Side-chain substitutions in an antibody Fv against an Rrf2 repressor

The starting design is an antibody Fv modelled against a nitric oxide-sensitive transcriptional repressor of the Rrf2 family, from Gammaproteobacteria. Its heavy chain (HC) makes most of the contact, with a small contribution from the light chain (LC). All structures and binding changes here are computational predictions, not observations.

Target: MQLTRYTDYGLRTLIYLALLPQGRRASIDEISTTYDISRNNVNKIVHQLGKAGIIETKRGKGGGFYLKKKPEELNIGDLVVLLENTLQVVECKTPQCRILPACKLKGILGQATQAFLDSLKAYTLANLLEDEANNLIQILNIQSD

Starting design: VH: QVQLQESGPGLVKPSETLSLTCTVSGFSLSNALMHWVRQAPGKGLEWLGVIFLARYPSYNTPFTSRLTISVDTSKNQFSLKLSSVTAADTAVYYCARSKGNALVHWGQGTLVTVSS VL: EIVLTQSPDFQSVTPKEKVTITCRASQSVHKKLHWYQQKPDQSPKLLIKHISELQSGIPSRFSGSGSGTDFTLTINSLEAEDAATYYCQQTDSSPWTFGQGTKLEIK

Numbering is sequential along each chain. Binder residues are marked HC or LC, and unmarked residues belong to the target.

HC Phe52 lies against Pro71, Ala126, Leu129 and Glu130, while its loop neighbours reach the stretches around Leu20 and Lys70. HC Asn31 pairs backbones with Asp131, which also forms salt bridges with HC Arg97 and HC Lys99.

Q: HC Phe52 sits on that largely nonpolar patch, and HC Tyr56 hydrogen-bonds to the Ala18 backbone while resting on Lys70 and Pro71. Should HC phenylalanine 52 to leucine with HC tyrosine 56 to alanine bind worse than the starting design?

A: Yes, it is predicted to bind worse. HC Leu52 keeps only Leu129, and HC Ala56 just grazes Gln22 and Lys70. Removing both rings probably costs packing, though their shares cannot be separated.

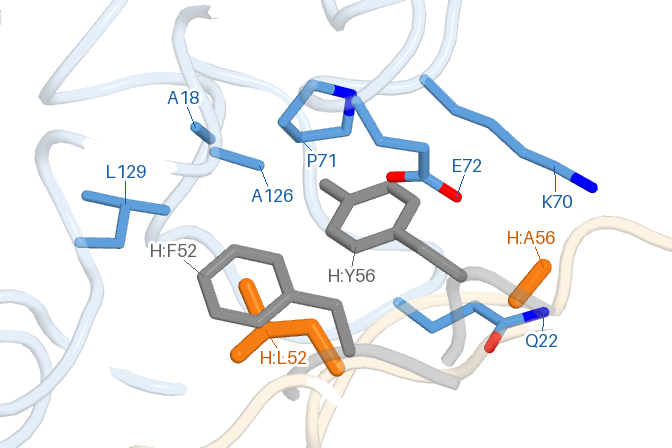
HC phenylalanine 52 to leucine and tyrosine 56 to alanine, with old side chains gray, new ones orange, and target residues including Ala18, Pro71 and Leu129 blue. The close-ups each come from a single predicted structure, whose polar contacts are dashed; the description keeps to bonds found in a majority of the models.

Q: HC Leu33 rests against Ala126 and Glu130. Is binding enhanced by HC leucine 33 to valine?

A: No, predicted binding is essentially unaltered. The shorter valine hardly reaches Glu130, but HC Leu53 picks up Leu129 and Ala133, which may compensate. The parent sequence stays.

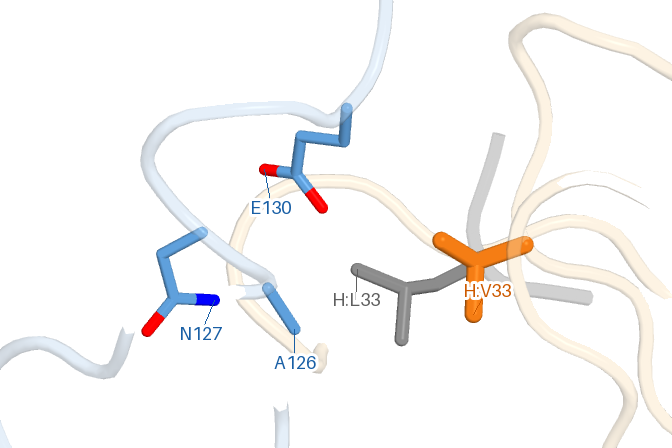
HC leucine 33 to valine, near Ala126 and Glu130.

Q: HC Ser58 hydrogen-bonds to Glu72. Should HC serine 58 to asparagine be considered a gain-of-binding mutant?

A: No, it is computed to be neutral and is not kept. Asparagine leans on Glu72 without the hydrogen bond, apparently an even trade.

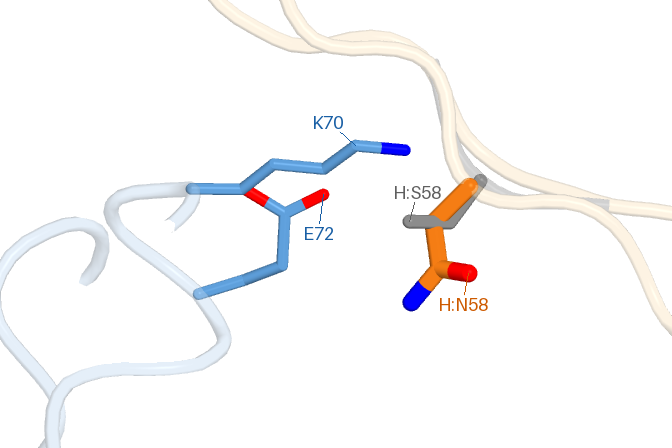
HC serine 58 to asparagine, near Lys70 and Glu72.

Q: HC Lys99 pairs with Asp131, and the HC Gly100 backbone bonds to Glu130. Does HC lysine 99 to alanine with HC glycine 100 to tyrosine improve recognition?

A: No, modelled recognition is unaffected, and the parent sequence stands. The salt bridge goes, while tyrosine keeps the backbone bond and adds contact with Tyr123 and Asn127. Loss and gain may cancel.

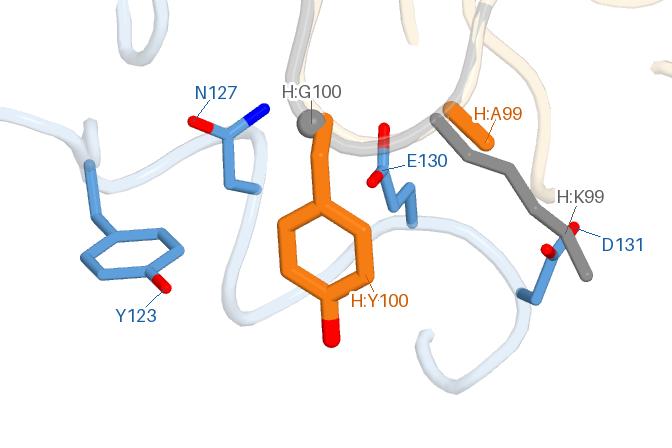
HC lysine 99 to alanine and glycine 100 to tyrosine, with Tyr123, Asn127 and Asp131.

Q: HC Arg55 bonds to the Leu20 backbone and lies along Pro21 and Gln22. Should HC arginine 55 to glycine bind worse than the parent sequence?

A: Yes, far worse, by prediction. The mutant cannot be placed reliably, so there are no contacts to read. Glycine offers this target loop no side chain and may also loosen its own loop.

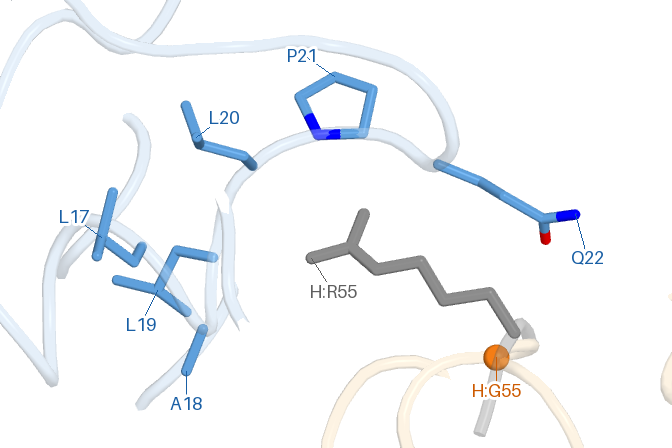
HC arginine 55 to glycine, beside Leu20, Pro21 and Gln22.

Q: Is binding enhanced by HC serine 58 to lysine, which replaces the hydroxyl bonded to Glu72?

A: No, predicted binding is diminished. Lysine forms a salt bridge with Glu73 instead, and HC Asn31 loses its packing against Asn134. A charge pair on a long, flexible side chain may not repay those losses.

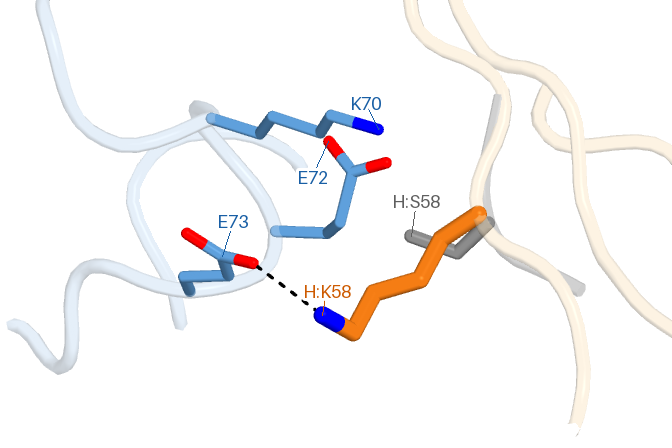
HC serine 58 to lysine, near Glu72 and Glu73.

Q: HC Gly100 contributes just its backbone bond to Glu130. Does HC glycine 100 to leucine count as a gain of binding?

A: Yes, it gains binding in the model and enters the parent sequence. Leucine keeps the bond and settles against Tyr123 and Asn127, probably covering surface that glycine leaves open. Tyrosine reaches the same residues, but in a mutant that also lacks HC Lys99.

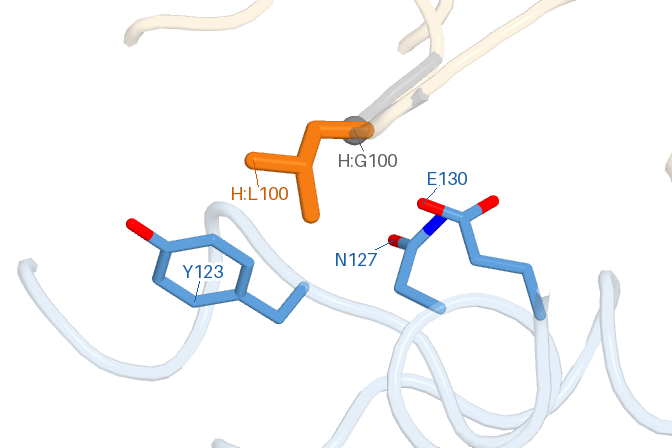
HC glycine 100 to leucine, with Tyr123, Asn127 and Glu130.

Q: HC Phe52 covers the patch around Leu129, and HC Leu100 meets Tyr123, Asn127 and Glu130. Does HC phenylalanine 52 to leucine with HC leucine 100 to proline improve recognition?

A: No, predicted recognition worsens greatly, and no dependable bound arrangement emerges. Proline lacks a backbone amide hydrogen and could break the bond to Glu130, but the missing ring may also contribute.

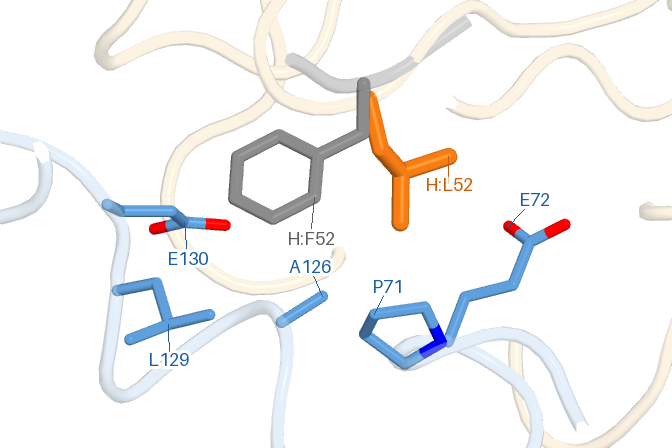
HC phenylalanine 52 to leucine, with Pro71, Ala126 and Leu129.

Q: HC Phe52 and HC Tyr56 share Pro71, the first also reaching Leu129 and the second Ala18. Should HC phenylalanine 52 to methionine with HC tyrosine 56 to arginine bind worse?

A: Yes, it is expected to fall below the parent sequence. Arginine bonds to the Leu17 and Ala18 backbones, but methionine lets go of Leu129 and Glu130, and HC Asn31 loses contacts too. Flexible chains may fill this space less well than rings.

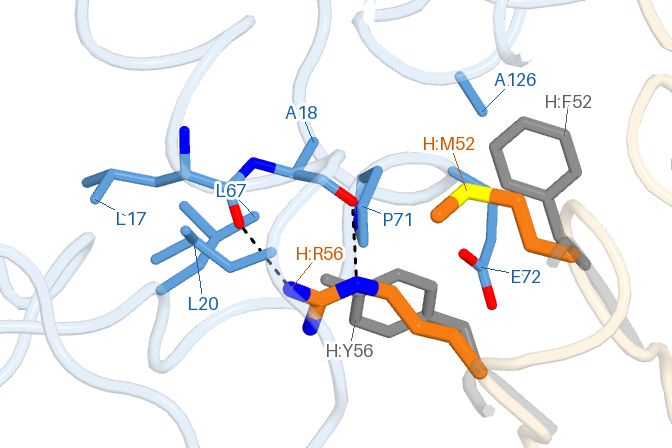
HC phenylalanine 52 to methionine and tyrosine 56 to arginine, with Leu17, Ala18, Pro71 and Ala126.

Q: HC Phe52 spans Pro71 and Leu129, while HC Ser98 only brushes Glu130. Is binding enhanced by HC phenylalanine 52 to leucine with HC serine 98 to arginine?

A: No, computed binding is diminished. Arginine makes a salt bridge with Glu72, but leucine touches only that same glutamate. The new charge pair seems not to make up for the vacated patch.

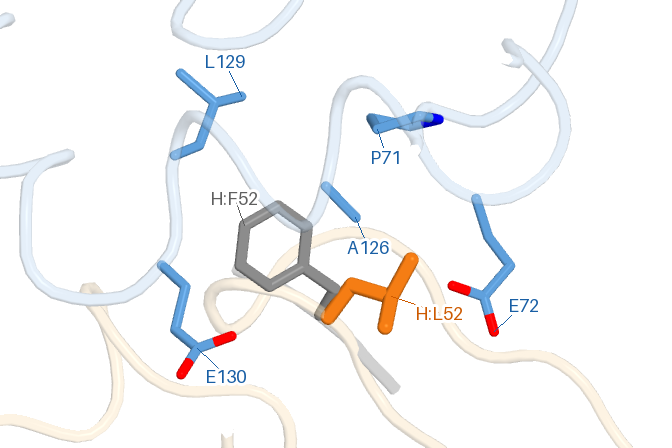
HC phenylalanine 52 to leucine, with Pro71, Glu72 and Leu129.

Q: LC Lys32 bonds to the Lys121 backbone and touches Ala122. Is LC lysine 32 to asparagine a gain-of-binding substitution?

A: Yes, a gain is predicted, and it is carried forward. Asparagine keeps the bond, LC His30 now meets Lys121, and HC Asn101 bonds to the Ala122 backbone. A shorter, neutral side chain plausibly fits better beside this lysine-bearing helix end.

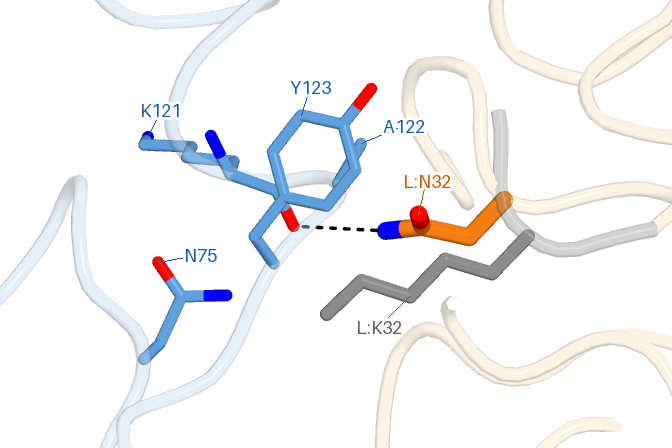
LC lysine 32 to asparagine, near Lys121 and Ala122.

Q: HC Phe52 occupies the Leu129 patch, and HC Arg97 pairs with Asp131. Does HC phenylalanine 52 to histidine with HC arginine 97 to asparagine confer better recognition?

A: No, recognition worsens in the model. The more polar histidine retains only Pro71, and asparagine finds no lasting partner. Lost packing and the lost salt bridge could both matter.

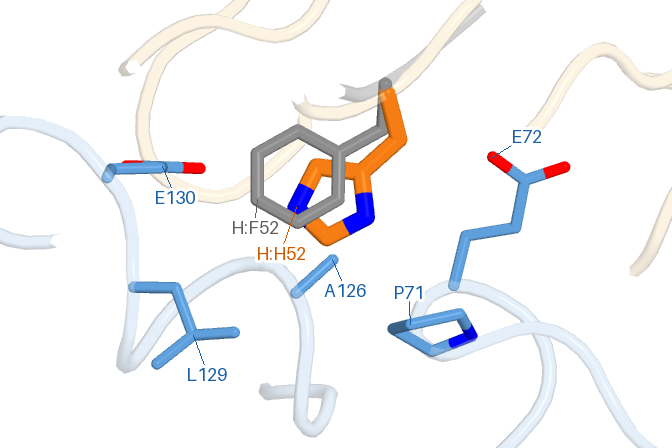
HC phenylalanine 52 to histidine, with Pro71, Ala126 and Leu129.

Q: HC Leu33 touches Ala126 and Glu130, and HC Asn101 bonds to Asn127 and the Ala122 backbone. Should HC leucine 33 to isoleucine with HC asparagine 101 to aspartate bind worse?

A: Yes, the prediction is far worse than for the parent sequence. Isoleucine keeps both contacts, while aspartate holds Asn127 but loses Ala122. Aspartate cannot donate a hydrogen bond to a backbone carbonyl and brings negative charge to an acidic region, making it the likelier cause, though neither substitution is tested alone.

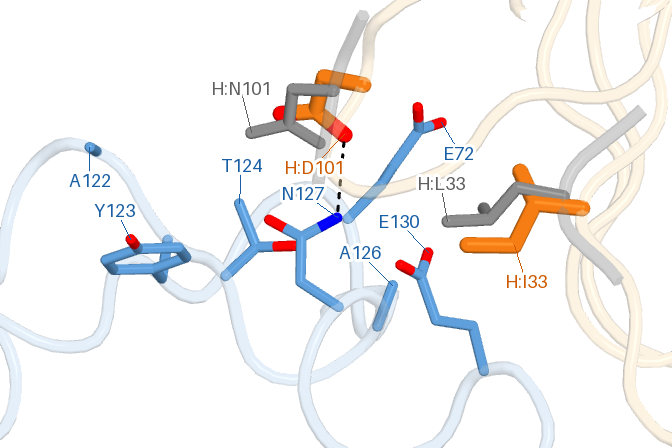
HC leucine 33 to isoleucine and asparagine 101 to aspartate, with Ala122, Ala126, Asn127 and Glu130.

Q: HC Tyr56 contacts Ala18, Lys70 and Pro71. Is binding enhanced by HC tyrosine 56 to methionine?

A: No, modelled binding is about the same, and tyrosine stays. Methionine merely skims Gln22 and Glu72. New packing by HC Leu53 and a bond from HC Ser58 to Lys70 may offset the loss.

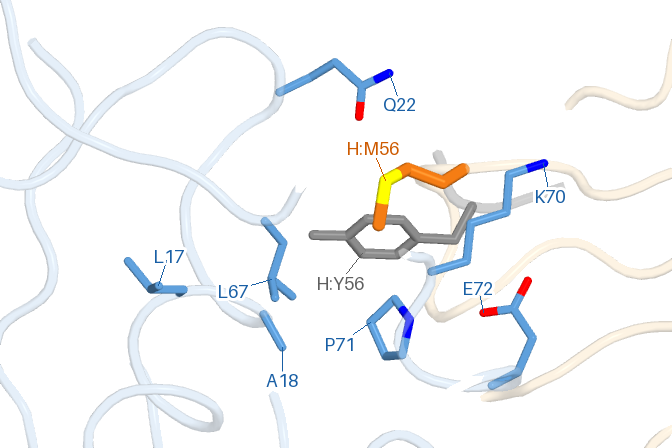
HC tyrosine 56 to methionine, with Ala18, Gln22, Lys70 and Pro71.

Q: HC Arg55 now bonds to the backbones of Ala18, Leu19 and Leu20, and the HC Pro57 backbone bonds to Lys70. Should HC arginine 55 to glutamine with HC proline 57 to isoleucine be considered a gain of binding?

A: Yes, it gains predicted binding, and both substitutions join the parent sequence. Glutamine keeps Leu20 and Gln22, isoleucine keeps the Lys70 bond, and HC Ser58 switches from Glu72 to Lys70. These contacts do not readily explain the gain, and neither substitution can take sole credit.

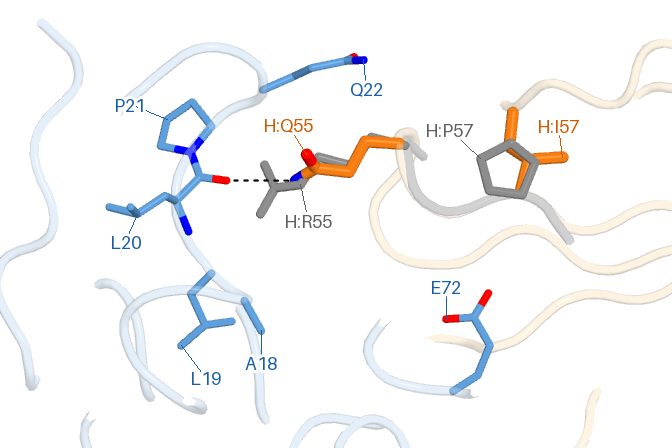
HC arginine 55 to glutamine and proline 57 to isoleucine, with Leu20, Gln22 and Glu72.

Q: With HC Ser58 now bonded to Lys70, does HC serine 58 to asparagine improve recognition?

A: No, computed recognition is unaffected, so serine remains. Asparagine bonds to both Lys70 and Glu72, but the extra bond may do little more than replace one to water.

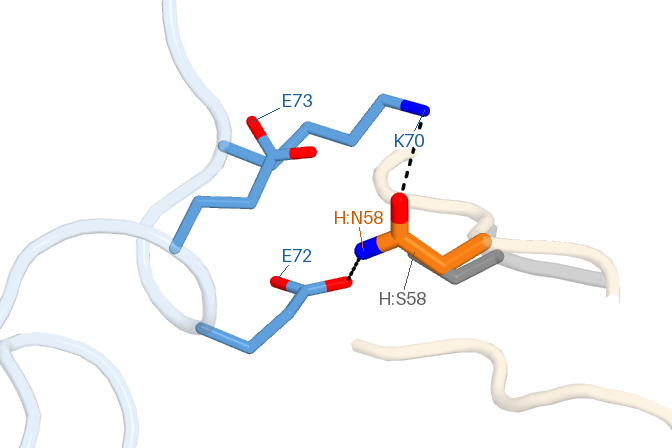
HC serine 58 to asparagine, with Lys70, Glu72 and Glu73.

The best design carries HC glycine 100 to leucine, LC lysine 32 to asparagine, HC arginine 55 to glutamine and HC proline 57 to isoleucine. It is predicted to bind far better than the start, and its interface is modelled with confidence.

Final design: VH: QVQLQESGPGLVKPSETLSLTCTVSGFSLSNALMHWVRQAPGKGLEWLGVIFLAQYISYNTPFTSRLTISVDTSKNQFSLKLSSVTAADTAVYYCARSKLNALVHWGQGTLVTVSS VL: EIVLTQSPDFQSVTPKEKVTITCRASQSVHKNLHWYQQKPDQSPKLLIKHISELQSGIPSRFSGSGSGTDFTLTINSLEAEDAATYYCQQTDSSPWTFGQGTKLEIK

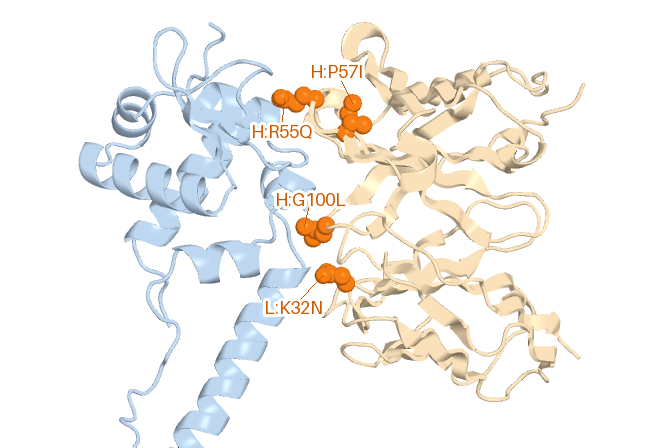
The final complex, with the target pale blue, the binder pale orange and side chains that differ from the start as orange spheres.

For this target, the predictions favor nonpolar packing surrounded by hydrogen bonds to the target backbone. The packing comes from HC Phe52 over Ala126, Leu129 and Glu130, and from HC Leu100 against Tyr123 and Asn127. Neutral amides suit the backbone sites: HC Asn31, HC Asn101, LC Asn32 and, alongside HC Ile57, HC Gln55. HC Arg97 supplies a positive partner for Asp131.

The models tolerate valine at HC 33, methionine at HC 56 and asparagine at HC 58, without benefit. They disfavor glycine at HC 55 and lysine at HC 58. They also argue against replacing HC Phe52 or HC Arg97, and against proline at HC 100 or aspartate at HC 101, although that evidence comes entirely from paired substitutions.